User: The target is a Nocardia protein containing a translation elongation factor EFTu-like domain: MTEVNFTVTDVFDIQTRDGLLVAGQLVSGEITAGDVLRNATTGKPVTVLGVEFHSSREPGRFTLIIDRRDHAHIQVGQHLEGPR

The starting antibody Fv is: VH: QVQLQESGAGLVKPSETLSLTCGVAGGSISGFTWSWIRQPPGKGLEWIGEIYSDGSTNYNPSLKSRVTISVDTSKSQFSLKLSSVTAADTAVYYCARILFLSESAVLFVYWGQGTLVTVSS VL: DIQMTQSPSILSASVGDRVTITCRASQSTNNPVAWYQQKPGKAPTLVIIDTTPLKSGVPSRFSGTESGTEFTLTISSLQPDDFATYYCQQYYNGVATFGQGTKLEIK

The two are predicted to dock like this:
């Protein structure tokens, strides 16, 4: 199982969405709904509720929906890792 | 944080080609979609075009015949060429990075400071 | 291509006022609209995606609505920092289109 490495490039909190929108670059691994990743900077768990968007025009770029409860402090430039 | 900075000649003669470069720092140029937007003095914003990470382009139909956008990944730069300029092409030119939230939700989140290009004899 | 028509072109208002800026699309696309604020000599900044202000850096007094081809930006209690030019923007079929702008001026 290839470990996920995802670099956060943008964070949007849109009140009417189910969660926090986190756009970034998937460096390695695969992300699926229900994955629990770890913020490499804070050590806190990060629950992926789903993949909001991915386009073949921008391979490796994903917009994720993240559980607001787990990730209130996600910031641009941070890395999300796991699971193993 | 990605940082964008426009550069190029601020004065261009009519009928010549306007040429600008956007330097990208603090992040990768590869894997993203890049755009040019302009604003004539005292007027609104006009999207010029964009270049996708696969190298394909989309241009504003009103400008398409005169526009070329390109990327130089080795220099972390992308560029705009606008041929056959007239006084109507006088504007502040901005480079920007596009963020796709969905197929239909496209945002211009990171902008350069803008550079004025004047077309005058 | 779609056209985005903003109204009014200039809006004069006082601190504390509730103001509404309208953007109308020339056809229905079901696509969301983004709103940008621009202060003199500065690049535009994104303030609203669809109907919701960005939580970070954008006051909750900013809100948007959509109905068919009509989109609005409302500032519920105008503050001195809100005087600027506002642009709507939509993306449809590979083409980004901005409204012509609304200059919000102090009365």
């Amino acid at each position: 199982m290839t470990e996920v490495n995802f670099t956060v490039t943008d964070v949007f909190d849109i009140q009417t969405r189910d969660g926090l929108l986190v756009a970034g670059q998937l460096v390695s691994g695969e992300i699926t709904a229900g994955d629990v990743l770890r913020n490499a900077t804070t050590g806190k768990p990060v629950t992926v509720l789903g993949v909001e968007f991915h386009s073949s025009r921008e391979p490796g770029r994903f917009t994720l929906i993240i559980d607001r409860r787990d990730h209130a402090h996600i910031q641009v430039g941070q890395h999300l890792e796991g699971p193993r | 944080q990605v940082q964008l900075q426009e550069s190029g000649a601020g004065l261009v003669k009519p009928s010549e080609t306007l040429s600008l470069t956007c330097g990208v720092a603090g992040g990768s140029i590869s894997g993203f979609t890049w755009s040019w937007i302009r604003q004539p003095p005292g007027k609104g914003l006009e999207w010029i075009g964009e270049i996708y990470s696969d190298g394909s382009t989309n241009y504003n139909p009103s400008l398409k015949s005169r526009v070329t956008i390109s990327v130089d990944t080795s220099k972390s730069q992308f560029s705009l060429k606008l041929s056959s300029v007239t006084a109507a092409d006088t504007a502040v030119y901005y480079c920007a990075r596009i963020l796709f939230l969905s197929e239909s939700a496209v945002l211009f989140v990171y902008w350069g400071q803008g550079t004025l290009v004047t077309v005058s004899s | 291509d779609i056209q985005m028509t903003q109204s009014p072109s200039i809006l004069s208002a006082s601190v504390g006022d509730r103001v509404t800026i309208t953007c109308r699309a020339s056809q229905s696309t079901n696509n969301p609209v983004a709103w940008y604020q621009q202060k003199p000599g500065k690049a535009p900044t994104l303030v609203i995606i669809d109907t919701t202000p960005l939580k970070s850096g954008v006051p909750s007094r900013f809100s948007g609505t959509e109905s068919g081809t009509e989109f609005t930006l409302t500032i519920s209690s105008l503050q001195p920092d809100d005087f600027a030019t506002y642009y709507c923007q939509q993306y449809y079929n590979g083409v980004a289109t901005f409204g012509q702008g609304t200059k919000l001026e102090i009365k």

How does it sit?

Model: Every structure and binding effect here is computed, not measured. Numbering runs sequentially along each chain. Heavy CDR1 and CDR2 meet target Arg57, Glu58 and Arg61, while heavy CDR3 covers strands bearing target Asp10, Phe12, Leu21, Phe53 and Thr63. The light chain rests against target Phe12, Ile14 and Gln15.

User: Would heavy Asp54→Glu + light Thr52→Gln be a step backward?

Model: No, the prediction is more like standing still, so the start remains the incumbent, or best so far. Either acid only grazes target Arg57. Light Gln52 keeps target Ile14 and trades Gln15 for Thr16.

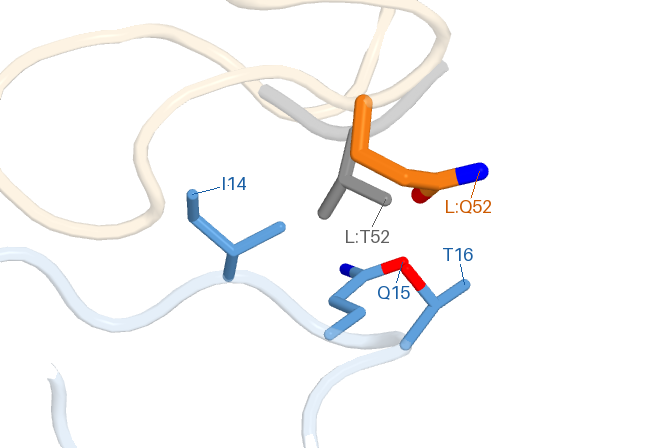
Light Thr52→Gln beside target Ile14, Gln15 and Thr16, with the old side chain gray, the new orange and the target's residues blue. Only one of the repeated predictions is pictured each time, with dashes for its possible hydrogen bonds; the text counts only contacts that most of the models share.

User: Sort heavy Tyr52→Phe + heavy Ser53→Ala into one of three bins: stronger binder, weaker binder, or no change.

Model: Stronger binder, as predicted, and the new incumbent. Either ring lies against target Arg57. Heavy Ala53 gives up serine's hydrogen bond to that arginine's backbone and touches target Glu58, while heavy Asp54 gains a backbone hydrogen bond with the arginine. The loops may fit more closely, though neither substitution can take sole credit.

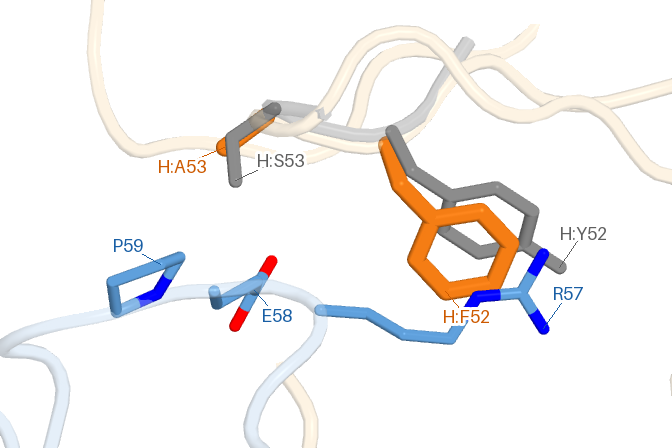
Heavy Tyr52→Phe + heavy Ser53→Ala with target Arg57, Glu58 and Pro59.

User: How does heavy Phe100→Gln + light Ile49→Tyr look for binding?

Model: Poor; predicted binding deteriorates. Heavy Gln100 retains target Phe53 but loses Glu58 and the backbone hydrogen bond to Thr63. Light position 49 touches target Ile14 either way, making the missing heavy-chain ring the likelier cause.

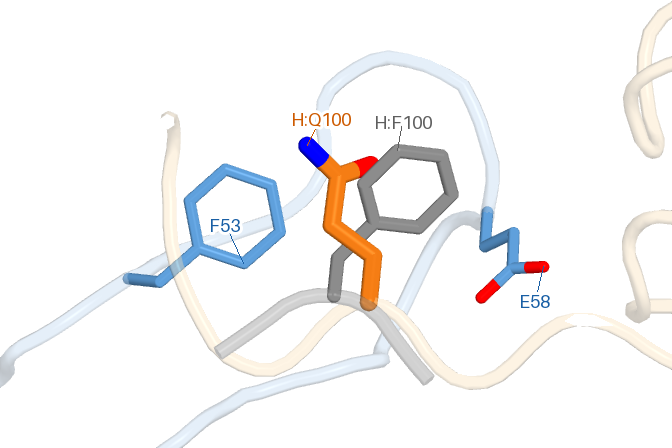
Heavy Phe100→Gln with target Phe53 and Glu58.

User: Would heavy Phe100→Tyr + light Asp50→Lys set the binder back?

Model: Yes, modelled binding worsens. The pose shifts, and heavy Tyr100 reaches target Ser55 and Arg57 but loses the bond to Thr63. Light Lys50 brings positive charge near target Arg17, so either substitution could hurt.

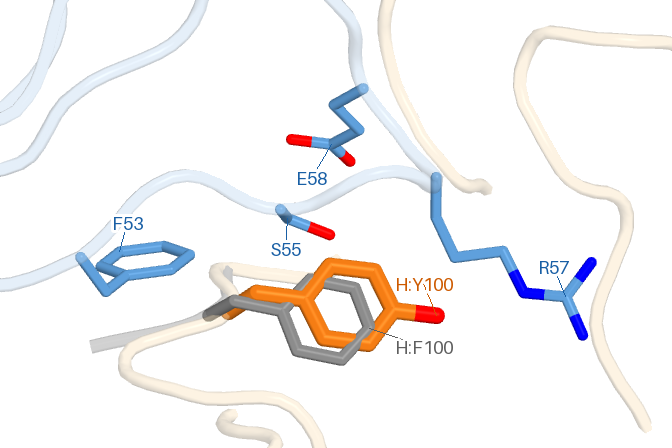
Heavy Phe100→Tyr with target Phe53, Ser55, Arg57 and Glu58.

User: Stronger, weaker or unchanged with heavy Ser102→Leu + light Pro53→Asn?

Model: Far weaker, by prediction. Heavy Leu102 presses on target Glu52, which serine only brushes, and heavy Phe100 leaves target Phe53 for His54. Light Asn53 adds contacts with target Ile14, Thr16 and Arg17, but crowding around heavy CDR3 may outweigh them.

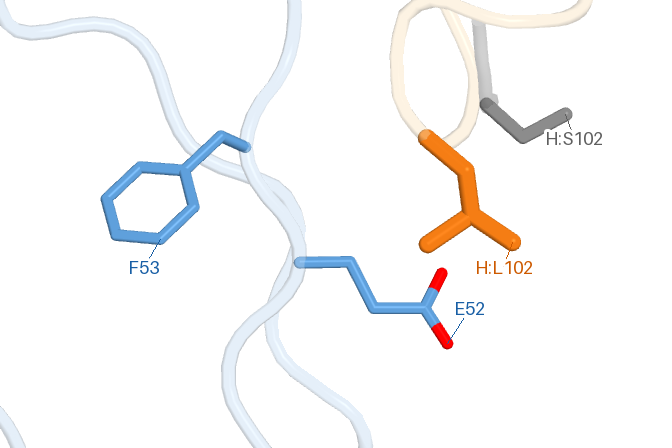
Heavy Ser102→Leu with target Glu52 and Phe53.

User: How does heavy Ile98→Val + light Pro53→Ser look?

Model: Promising: computed binding improves, and this mutant becomes the incumbent. Light Ser53, unlike proline, settles against target Ile14, while heavy position 98 has no steady contact either way. Heavy Phe32 gains target Thr9, but contacts with target Leu21 and Thr63 go, leaving the improvement only partly explained.

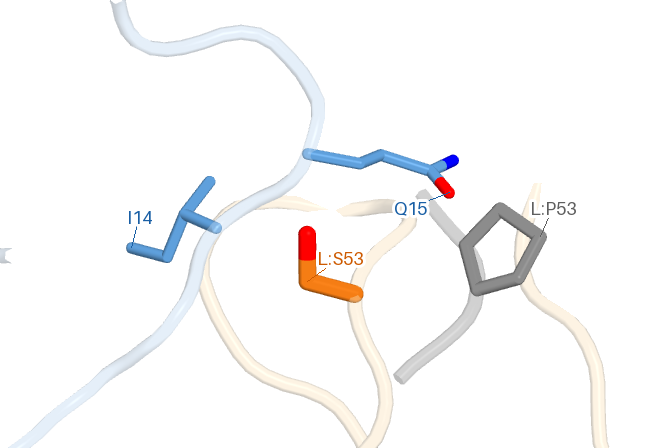
Light Pro53→Ser with target Ile14 and Gln15, the old binder overlaid on the new pose.

User: Would heavy Ala53→Val + heavy Leu99→Asn be a step backward?

Model: No, expected binding stays about level, and the incumbent stays. Heavy Val53 adds target Pro59 but loses a backbone bond with Arg57. Heavy Asn99 replaces packing against target Asp10 and Phe12 with a hydrogen bond to Asp10, perhaps an even trade.

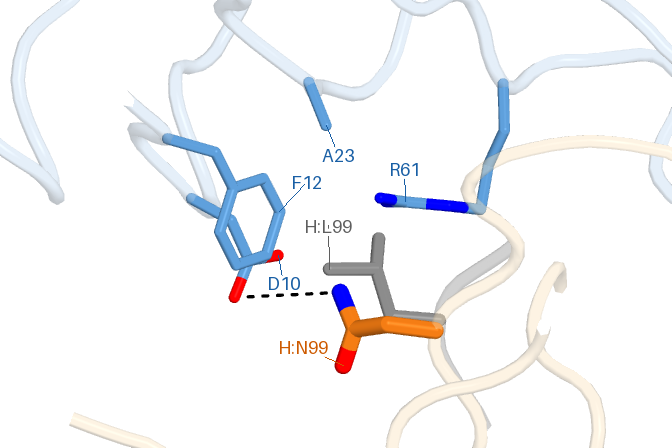
Heavy Leu99→Asn with target Asp10, Phe12, Ala23 and Arg61.

User: Which bin takes heavy Ala53→Lys + heavy Ser56→Glu?

Model: Much weaker predicted binding. Both longer side chains merely skim target Arg57, and its hydrogen bonds with heavy positions 53, 54 and 56 disappear. Offering an opposite charge apparently cannot replace a close fit.

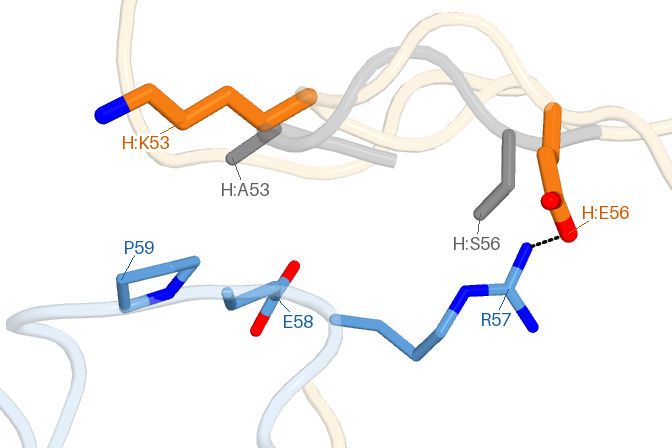
Heavy Ala53→Lys + heavy Ser56→Glu with target Arg57, Glu58 and Pro59.

User: How does heavy Tyr110→His + light Ser53→Ile look?

Model: Unremarkable, with modelled binding about unchanged. Heavy His110 drops tyrosine's hydrogen bond to target Asp10, while light Ile53 keeps target Ile14. Heavy Phe100 regains its bond to target Thr63, possibly compensating.

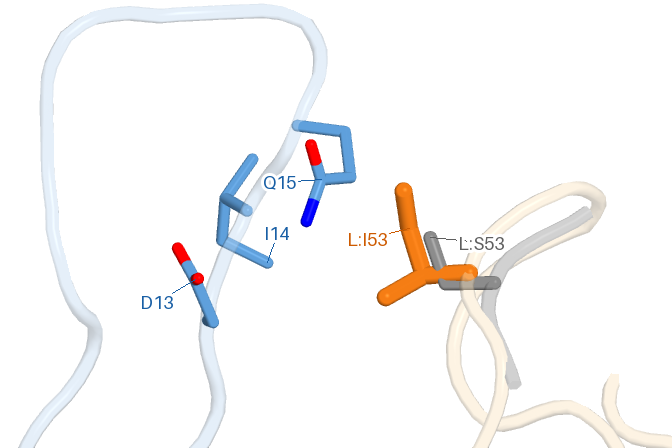
Light Ser53→Ile with target Asp13, Ile14 and Gln15.

User: Would heavy Tyr110→Arg + light Asp50→Ile lose ground?

Model: No, it is predicted to roughly match the incumbent, which stays. Heavy Arg110 loses target Asp10, and light Ile50 forfeits aspartate's contact with target Ile14 and salt bridge to Arg17. The bond to target Thr63 returns, but the contacts hardly explain the tie.

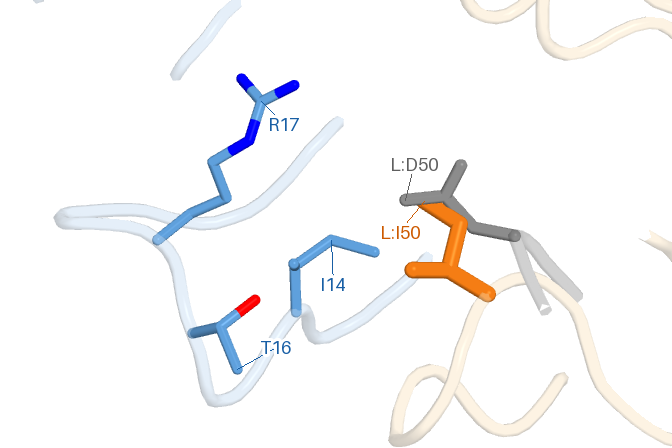
Light Asp50→Ile with target Ile14, Thr16 and Arg17.

User: Sort heavy Asn58→Asp + heavy Ala105→Leu: stronger, weaker or no change?

Model: Stronger in the predictions, making it the incumbent. Heavy Asp58 turns a hydrogen bond with target Arg57 into a salt bridge. Heavy Leu105 just reaches target Ile14, Arg17 and Leu21, where alanine makes no steady contact. The backbones of heavy Phe100 and Leu101 also bond to target Thr63, so both charge pairing and loop seating may contribute.

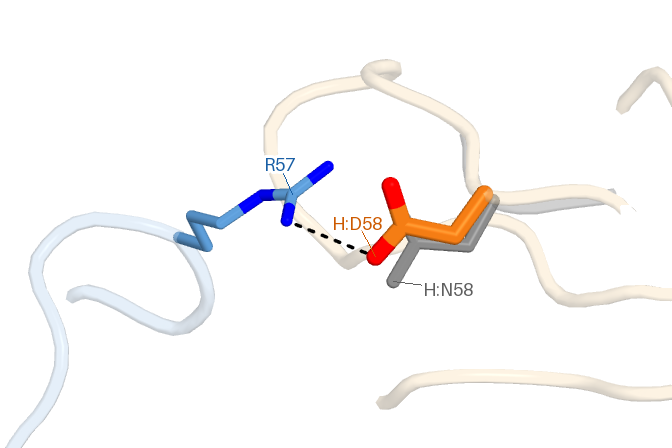
Heavy Asn58→Asp with target Arg57.

User: How does heavy Phe52→Tyr + heavy Ser102→Asn look?

Model: Very poor; computed binding falls sharply. Heavy Tyr52 keeps target Arg57, but heavy Asn102 leans on target Glu52, and heavy Phe100 exchanges target Phe53 and Thr63 for His54. The resemblance to the heavy Leu102 mutant suggests limited room there.

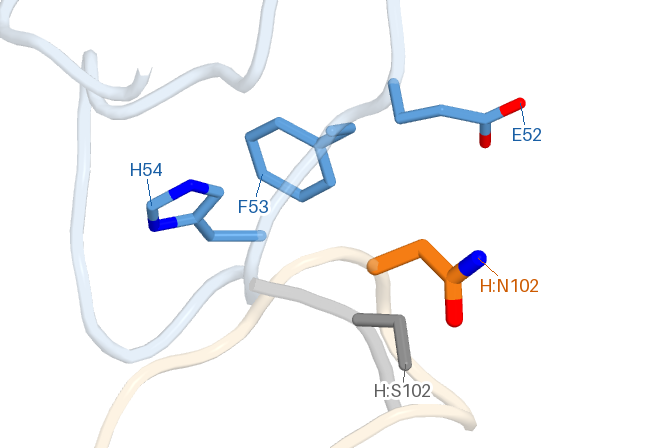
Heavy Ser102→Asn with target Glu52, Phe53 and His54.

User: Would heavy Phe32→Ser + heavy Thr33→Glu be a step backward?

Model: Yes, predicted binding worsens greatly. Heavy Ser32 bonds to target Glu58 through its backbone but loses the ring's packing against Thr9 and Arg61. Heavy Glu33 replaces threonine's hydrogen bonds to target Glu58 with a probably repulsive like charge.

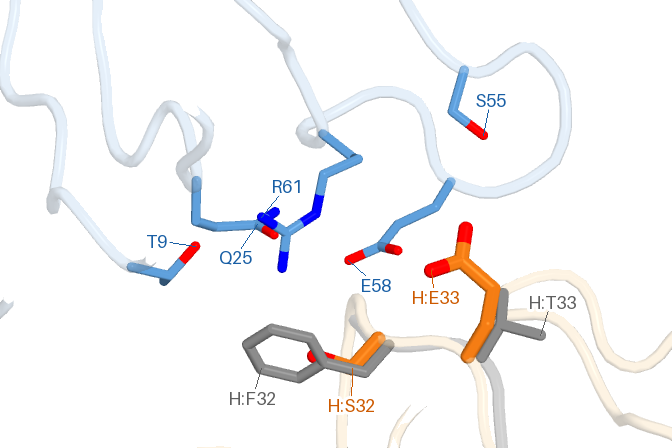
Heavy Phe32→Ser + heavy Thr33→Glu with target Thr9, Glu58 and Arg61.

User: Which bin fits light Asn31→Ala + light Ile49→Tyr?

Model: No real change in expected binding, so the incumbent holds. Light position 31 makes no lasting contact either way. Light Tyr49 keeps target Phe12 and Ile14 and adds a hydrogen bond to the Asp13 backbone. Its tolerance here points to heavy Phe100→Gln as the earlier liability.

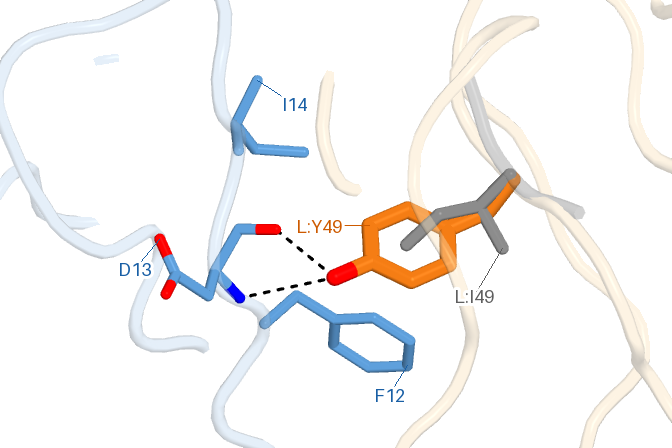
Light Ile49→Tyr with target Phe12, Asp13 and Ile14.

User: How does heavy Ala53→Asp + heavy Leu101→Thr look?

Model: Poor; modelled binding deteriorates steeply. Heavy Thr101 loses leucine's packing against target Phe12 and Leu21 and its backbone bond to Thr63, plausibly being too short and polar. Heavy Asp53 keeps its backbone bond with target Arg57 but trades Glu58 for Pro59, and may share the blame.

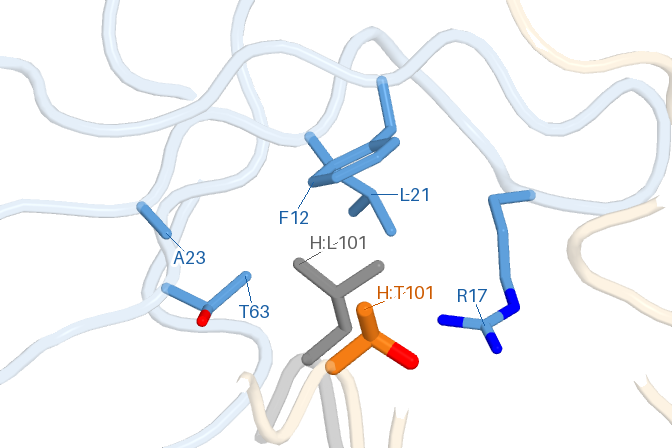
Heavy Leu101→Thr with target Phe12, Leu21 and Thr63.

User: Would heavy Phe52→Trp + heavy Ser102→Gln be a setback?

Model: Yes, a large one for predicted binding. Heavy Trp52 adds target Glu58 to its Arg57 contact, and heavy Gln102 only grazes target Arg17 and Glu52. Hydrogen bonds from heavy Leu101 to target Thr63 and heavy Tyr110 to target Asp10 vanish, suggesting that the added bulk unsettles CDR3.

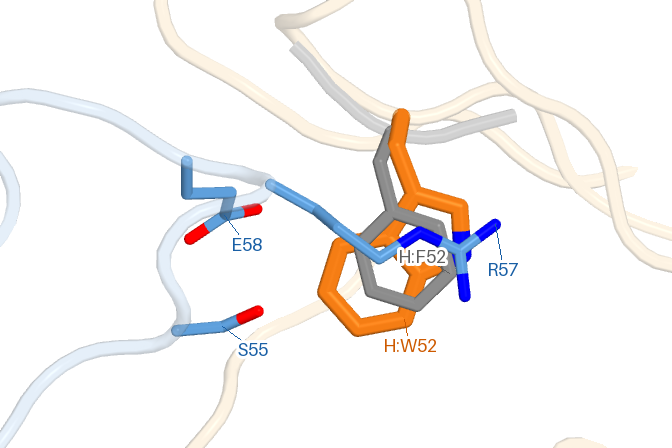
Heavy Phe52→Trp with target Ser55, Arg57 and Glu58.

User: Which design is best overall?

Model: The incumbent carrying heavy Tyr52→Phe + Ser53→Ala + Asn58→Asp + Ile98→Val + Ala105→Leu and light Pro53→Ser. It has a confidently modelled interface and is predicted to bind far better than the start: VH: QVQLQESGAGLVKPSETLSLTCGVAGGSISGFTWSWIRQPPGKGLEWIGEIFADGSTDYNPSLKSRVTISVDTSKSQFSLKLSSVTAADTAVYYCARVLFLSESLVLFVYWGQGTLVTVSS VL: DIQMTQSPSILSASVGDRVTITCRASQSTNNPVAWYQQKPGKAPTLVIIDTTSLKSGVPSRFSGTESGTEFTLTISSLQPDDFATYYCQQYYNGVATFGQGTKLEIK

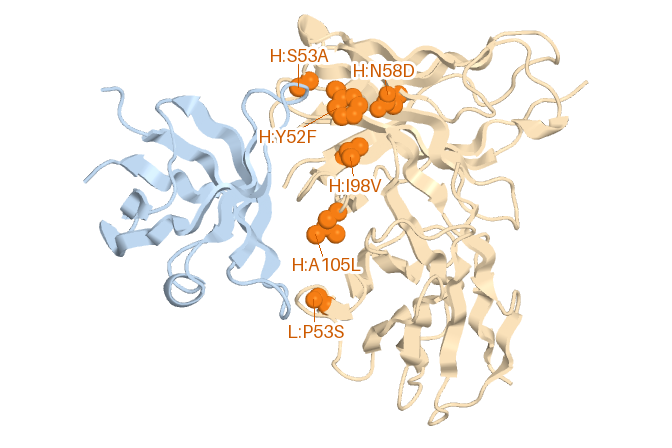
The final complex, target pale blue and binder pale orange, with side chains that differ from the start as orange spheres.

User: What does this target want from a binder?

Model: The predictions favor surrounding target Arg57 with heavy Phe52, small residues at heavy 53 and 56, and an acid at heavy 58. They favor hydrophobic cover for the strands, with heavy Phe100 on target Phe53, heavy Leu101 on target Phe12 and Leu21, and both backbones bonded to target Thr63. Heavy Phe32 supplies a ring for target Arg61, and heavy Thr33 a neutral hydrogen-bonding partner for target Glu58. Light-chain positions around target Ile14 appear more forgiving.

Because the substitutions come in pairs, individual blame is inferred. Still, the predictions argue against enlarging heavy Ser102, making heavy 100 or 101 more polar, putting a charge at heavy 53, or placing like charges beside target Glu58 and Arg17.